Substitutions in a minibinder against a phage gp6-like head-tail connector protein

The binder covers a largely helical surface of the phage gp6-like head-tail connector protein, where hydrophobic side chains lie among charged groups and neighbouring loops. The 78-residue starting design meets this surface with its second and third helices. Every structure and binding outcome here comes from prediction, with no experimental measurement.

Target sequence: MTVELADLKISLRVDIDTDNDILQSYIDSAVAFLKNAIGADDANNTFYSRSDVSPLFDTATLALAGAYYSNRSALTNISAVPVPLVSDNIIDQLRMIWEDWQLSLETTTGDNDGD

Starting binder sequence: SNMTIKELIELLEEVLEKTDDPIAKIWFQILIIGFKRIKKAIDEDGNFSESHRAYIENFMEEVKNWAEKVKKEIEAAQ

Modelled complex:
Amino acid sequence: MTVELADLKISLRVDIDTDNDILQSYIDSAVAFLKNAIGADDANNTFYSRSDVSPLFDTATLALAGAYYSNRSALTNISAVPVPLVSDNIIDQLRMIWEDWQLSLETTTGDNDGD
Amino acid sequence: SNMTIKELIELLEEVLEKTDDPIAKIWFQILIIGFKRIKKAIDEDGNFSESHRAYIENFMEEVKNWAEKVKKEIEAAQ
């Protein structure tokens, strides 16, 4: 499950197509920012596709993209009052889960002796 | 004492309908979409709520308190 342009347009109450390219760029920017703050996925999108990750990640993506739209200068700063509450809390939780996922990969890699 | 995800979504929808603050409308719509996705994941994956229980409960409480604050502000303006 991923954030679609339609989801953002519903959130922003935008019914027209004039800003679609800009709105998509805000989604892409939000995704890039969040993955940099949380951690990188593997080539198969294993982490961000998890059912215990993607709903929180998508919520934070919508929050950031919405903030970018609401404040055109927000690509450098986010000033909407509830956005830091949502995205900072979600980033902290997902970073913990990402670190646990990395540890599980090390256990699998370290088990090469049994192969 | 703990609010369910369904009850929180209903509160958010109520306040979304009542507010005429355009920033608040954006936030309520974002949170409604987000919690509907969270609820769907919980319904489909029985282990989701166990791994995230404390976080989800705290996040829901913070959102509830904010939504109730906005609701009180609307009612005080009437």
């Amino acid at each position: 499950m991923t954030v679609e342009l339609a989801d953002l347009k519903i959130s922003l109450r935008v019914d027209i197509d004039t800003d679609n390219d800009i709105l998509q760029s805000y989604i892409d920017s939000a995704v890039a920012f969040l993955k940099n703050a949380i951690g990188a996925d593997d080539a198969n999108n294993t982490f961000y596709s998890r059912s215990d990750v993607s709903p929180l990640f998508d919520t934070a993506t919508l929050a950031l993209a919405g903030a970018y739209y609401s404040n055109r200068s927000a690509l450098t700063n986010i000033s909407a009052v509830p956005v830091p509450l949502v995205s900072d809390n979600i980033i902290d939780q997902l970073r913990m889960i990402w670190e646990d996922w990395q540890l599980s990969l090390e256990t699998t890699t370290g088990d090469n002796d049994g192969d | 004492s703990n609010m369910t995800i369904k009850e929180l979504i209903e509160l958010l929808e109520e306040v979304l309908e009542k507010t005429d603050d355009p920033i608040a409308k954006i936030w309520f719509q974002i949170l409604i979409i987000g919690f509907k996705r969270i609820k769907k994941a919980i319904d489909e994956d029985g282990n989701f709520s166990e791994s995230h229980r404390a976080y989800i409960e705290n996040f829901m409480e913070e959102v509830k308190n904010w939504a109730e604050k906005v609701k009180k502000e609307i009612e005080a303006a009437q």

Each mutant carries one binder substitution and is compared with the parent sequence, the best design up to that point.

Mutant 1. Arginine 37 to leucine replaces a second-helix residue that forms salt bridges with target Asp7 and Asp58, hydrogen-bonds to the Thr2 backbone and rests against Pro55. The mutant ranks worse, and its placement on the target is uncertain. Leucine cannot pair with the aspartates, which probably explains the loss.

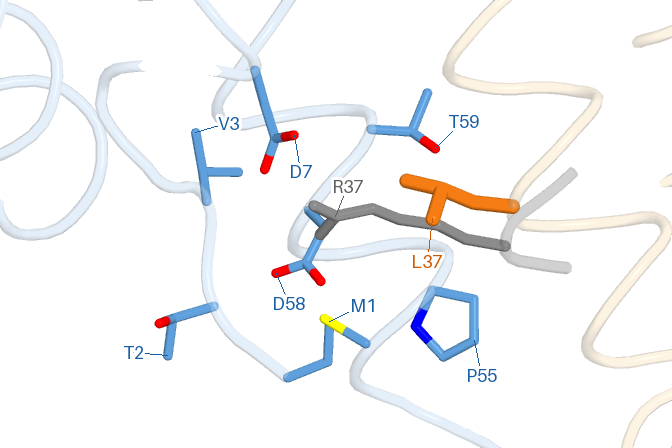
Arginine 37 to leucine near target Thr2, Asp7, Pro55 and Asp58, with the old side chain gray, the new one orange and target residues blue. Here and below, any dashes link polar atoms that lie close in one sampled model; only those that persist from model to model count as bonds in the text.

Mutant 2. Isoleucine 26 to tyrosine alters a second-helix contact with target Leu12. Predicted affinity falls. No reliable bound arrangement emerges, so crowding by the larger ring is only a possible explanation.

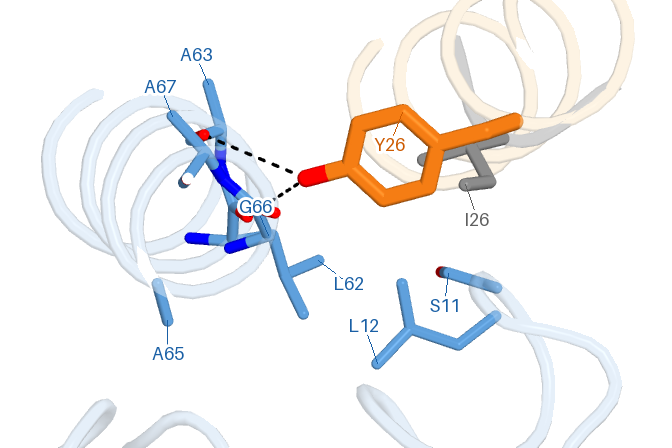
Isoleucine 26 to tyrosine, with target Ser11, Leu12, Leu62 and Ala63.

Mutant 3. Arginine 37 to valine puts a short, branched side chain at the position that pairs with target Asp7 and Asp58. This mutant comes out behind in the prediction and cannot be placed with confidence. Like leucine, valine lacks the charge and reach that these acidic residues appear to require.

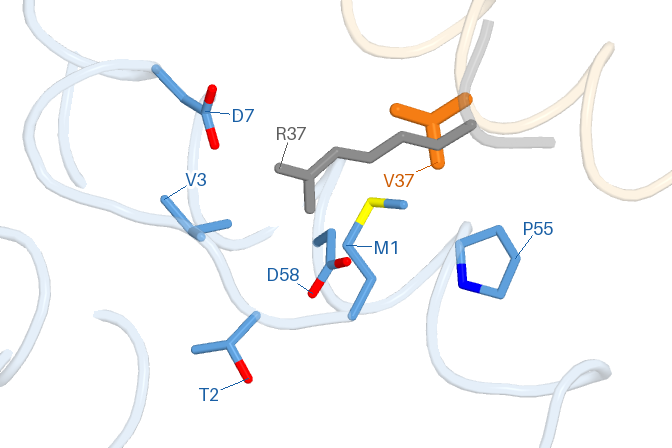
Arginine 37 to valine, with target Thr2, Asp7 and Asp58.

Mutant 4. Tryptophan 27 to leucine removes a second-helix ring that lies against target Ala63, Pro82 and Val83. The result scores below the parent sequence, with no dependable binding geometry. Leucine may be too small to span the space between the target's helix and loop.

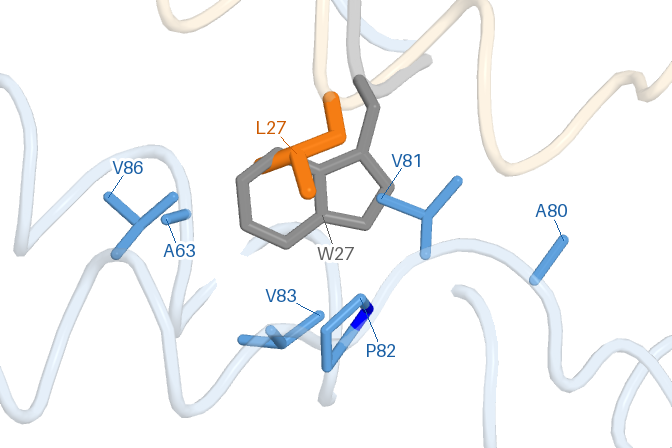
Tryptophan 27 to leucine, with target Ala63, Pro82 and Val83.

Mutant 5. Tyrosine 55 to phenylalanine takes the hydroxyl off a third-helix ring touching target Leu56, Asn89, Ile90 and Gln93. Predicted affinity rises sharply, and the mutant becomes the parent sequence. Phenylalanine keeps the same neighbours, while binder His52 gains contact with target Leu56 and binder Trp66 with target Val81. The hydroxyl had no evident hydrogen-bond partner on the target, so removing it may spare the cost of burying a polar group.

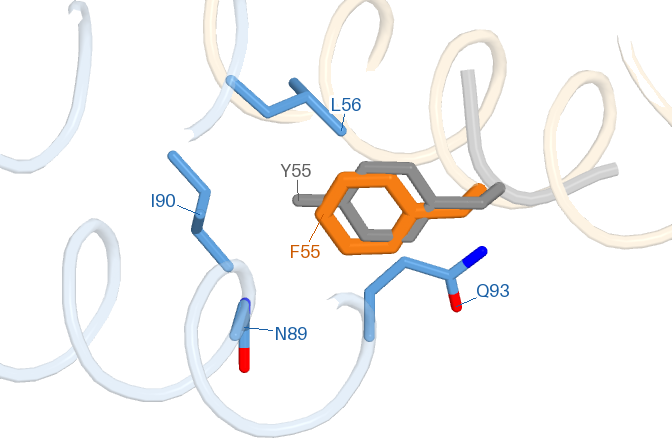
Tyrosine 55 to phenylalanine, with target Leu56, Asn89, Ile90 and Gln93.

Mutant 6. Arginine 37 to phenylalanine sets an aromatic ring in place of the group that engages target Thr2, Asp7, Pro55 and Asp58. It ranks worse than the parent sequence. The ring lies against Pro55 and Asp58, and binder Ile33 and Gly34 pick up target contacts, but the salt bridges and the Thr2 hydrogen bond disappear. Added packing apparently cannot replace them.

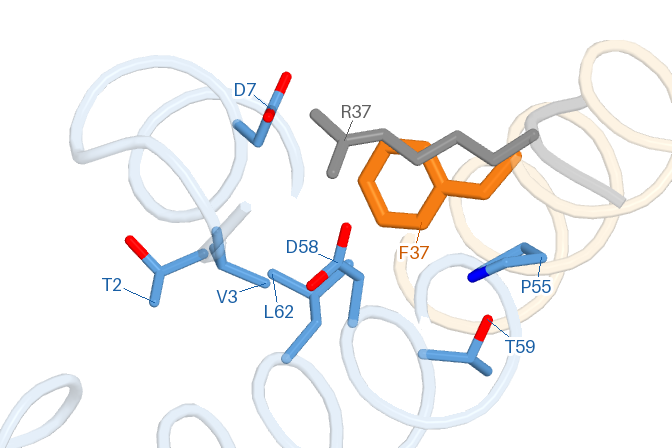
Arginine 37 to phenylalanine, with target Thr2, Asp7, Pro55 and Asp58.

Mutant 7. Phenylalanine 55 to valine shrinks the side chain seated among target Leu56, Asn89, Ile90 and Gln93. The mutant comes out far behind in the prediction. Valine reaches only Gln93, and although binder Trp27 and Phe48 gain contacts, binder Arg37 loses its hold on target Thr2 and Pro55. An underfilled hydrophobic site probably lets the binder shift.

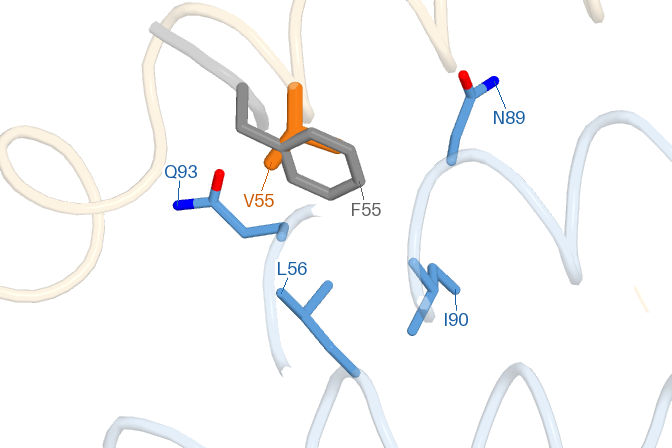
Phenylalanine 55 to valine, with target Leu56, Asn89, Ile90 and Gln93.

Mutant 8. Aspartate 21 to glutamine changes a loop residue that only grazes target Ile78. Predicted affinity stays about level, and the substitution is not kept. Glutamine finds no consistent partner, while binder Phe48 gains target Ser51 and binder Trp66 loses target Val81. The charge at this peripheral site seems to matter little.

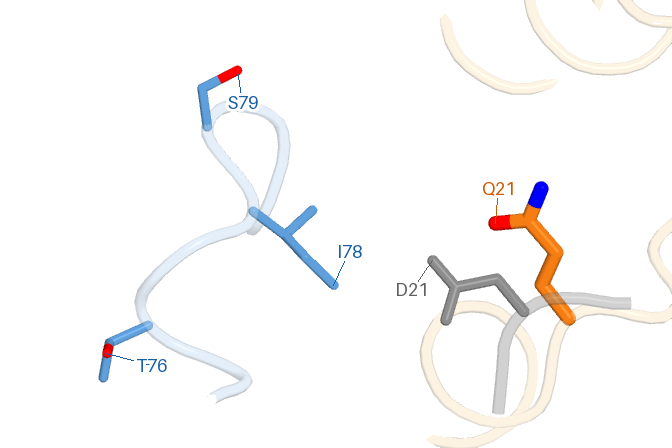
Aspartate 21 to glutamine, with target Thr76, Ile78 and Ser79.

Mutant 9. Glycine 34 to tyrosine adds a large side chain where the second helix lightly touches target Thr59. The design scores far below the parent sequence, and the prediction does not settle on a trustworthy complex. The helix may pass too close to the target here to leave room for a side chain.

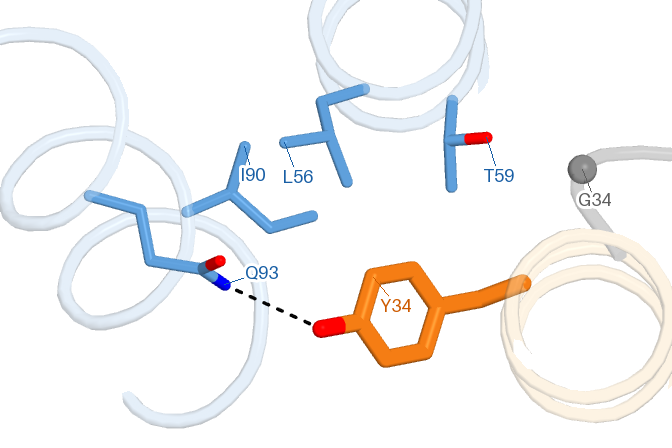
Glycine 34 to tyrosine, with target Leu56, Thr59, Ile90 and Gln93.

Mutant 10. Leucine 16 to methionine affects a first-helix residue in marginal contact with target Arg13. The two designs rank about equally, so leucine stays. Methionine is just as distant a neighbour of Arg13, though binder Phe48 gains target Ser51. A conservative exchange at the interface edge plausibly changes little.

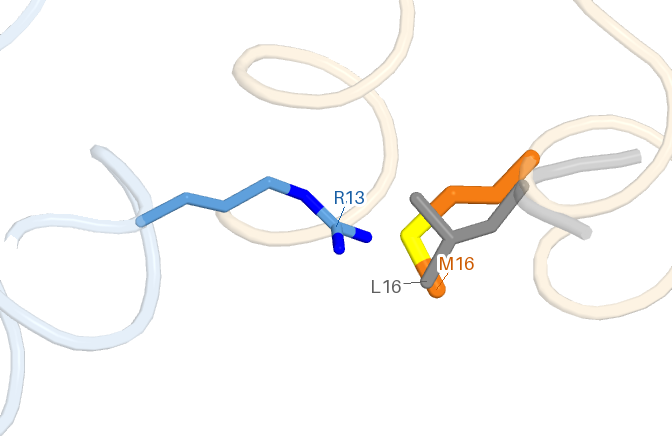
Leucine 16 to methionine, with target Arg13.

Mutant 11. Phenylalanine 55 to leucine exchanges the ring beside target Leu56, Asn89, Ile90 and Gln93 for an aliphatic group. Predicted affinity falls steeply, and the binder's position becomes uncertain. Together with the valine result, this suggests that the site needs the size and flat shape of a ring as well as hydrophobicity.

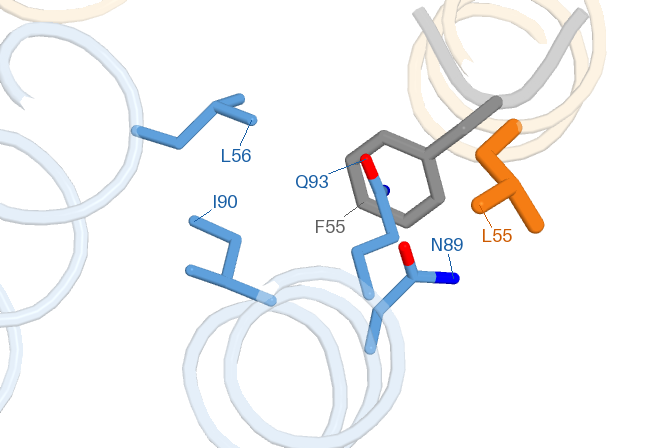
Phenylalanine 55 to leucine, with target Leu56, Asn89, Ile90 and Gln93.

Mutant 12. Aspartate 45 to tyrosine replaces a second-helix residue that hydrogen-bonds to target Ser51. The mutant scores about level with the parent sequence and is set aside. Tyrosine leans against the same serine, so packing may roughly offset the lost hydrogen bond.

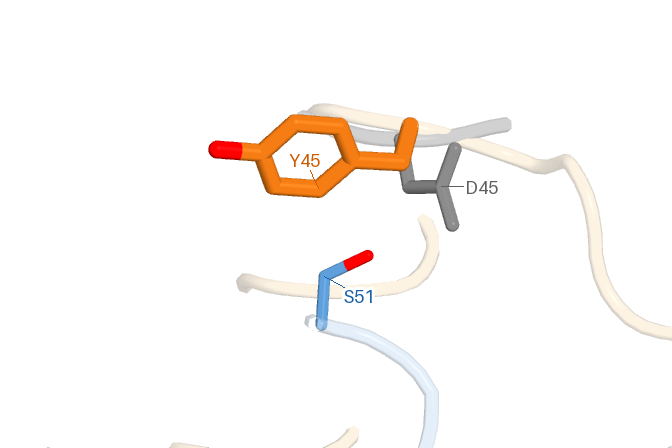
Aspartate 45 to tyrosine, with target Ser51.

Mutant 13. Leucine 31 to tyrosine enlarges a second-helix residue that has no persistent contact with the target. This design comes out far ahead in the prediction and becomes the parent sequence. Tyr31 reaches target Val86, while binder Phe48 gains target Ser51 and binder Phe59 gains target Thr59. The longer side chain probably fills a gap that leucine left open.

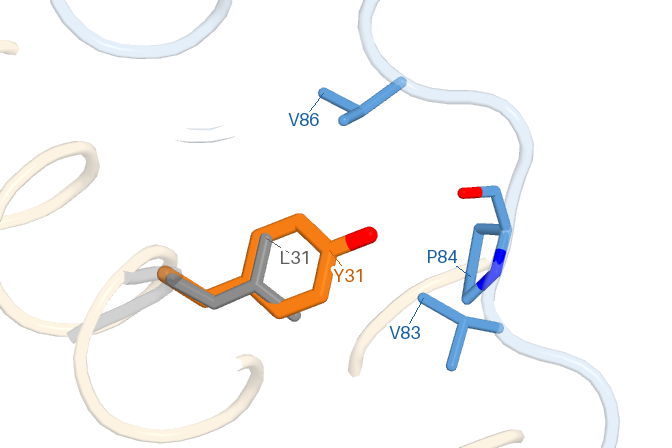
Leucine 31 to tyrosine, with target Val83, Pro84 and Val86.

Mutant 14. Glutamate 73 to isoleucine removes a charge late in the third helix, at a residue without a regular target partner. The mutant ranks worse. Isoleucine only brushes target Val81, binder Ala41 gains target Pro55, and binder Ile23 loses target Leu75. These small shifts do not clearly explain the result.

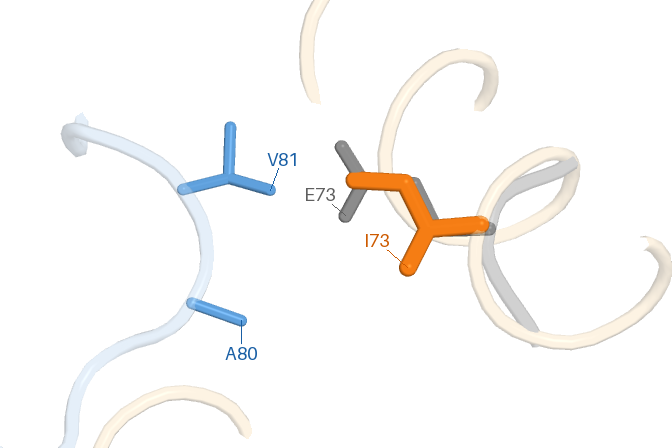
Glutamate 73 to isoleucine, with target Ala80 and Val81.

Mutant 15. Glycine 34 to asparagine introduces a modest polar side chain at the light contact with target Thr59. Predicted affinity falls by a wide margin. Asparagine packs against Thr59 and hydrogen-bonds to its backbone, but the surrounding contacts rearrange. Binder Ala41 and Phe48 move onto target Pro55, binder Ile38 leaves it, and binder Arg37 loses its bond to target Thr2. As with tyrosine, added bulk probably displaces the helix, at a cost the new hydrogen bond does not repay.

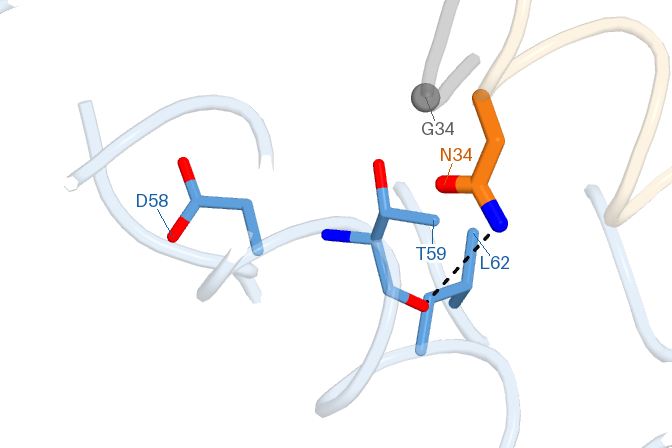
Glycine 34 to asparagine, with target Asp58, Thr59 and Leu62.

Mutant 16. Tryptophan 27 to tyrosine changes the ring that, in the current parent sequence, touches target Ala63 and Val83. The mutant scores above its parent and is carried forward. Tyrosine retains both contacts and adds a hydrogen bond to the Ala63 backbone, although binder Trp66 loses target Val81. Unlike leucine, it preserves aromatic packing, and the added bond likely accounts for the gain.

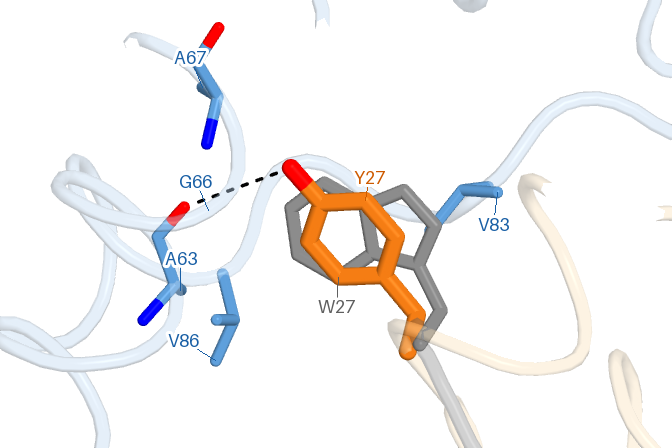
Tryptophan 27 to tyrosine, with target Ala63, Gly66, Ala67 and Val83.

Mutant 16 is the best design overall. It combines tyrosine 55 to phenylalanine, leucine 31 to tyrosine and tryptophan 27 to tyrosine, and it ranks far better than the starting design. Its interface is predicted with confidence, and in this model binder Tyr31 also hydrogen-bonds to the backbone of target Pro84.

Final binder sequence: SNMTIKELIELLEEVLEKTDDPIAKIYFQIYIIGFKRIKKAIDEDGNFSESHRAFIENFMEEVKNWAEKVKKEIEAAQ

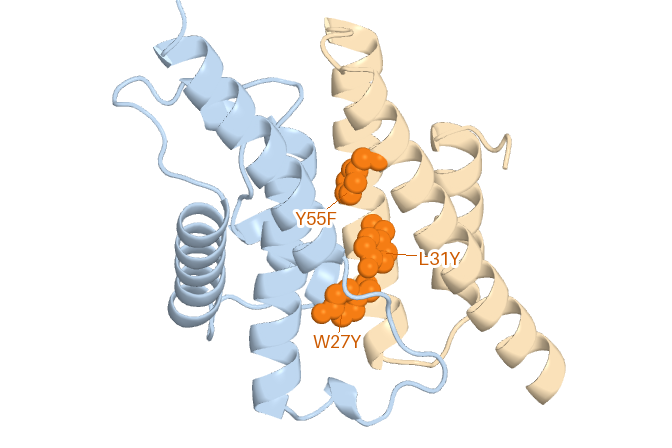
The whole final complex, with the target pale blue, the binder pale orange and side chains that differ from the start as orange spheres.

Against this target, the predictions favor well-fitted aromatic rings combined with a charged anchor. Binder position 55 prefers phenylalanine, without a hydroxyl, beside target Leu56 and Ile90. Tyrosine suits position 27, against target Ala63 and Val83, and position 31, against target Val86; both can bond to the target backbone. Position 37 is best left as arginine, facing target Asp7 and Asp58. Glycine is favored at 34, opposite target Thr59, and isoleucine over tyrosine at 26, beside target Leu12.

The predictions argue against hydrophobic replacements at 37, added bulk at 34, smaller aliphatic side chains at 27 or 55 and, for unclear reasons, isoleucine at 73. Binder positions 16, 21 and 45 each tolerate the substitution tried, without a predicted gain.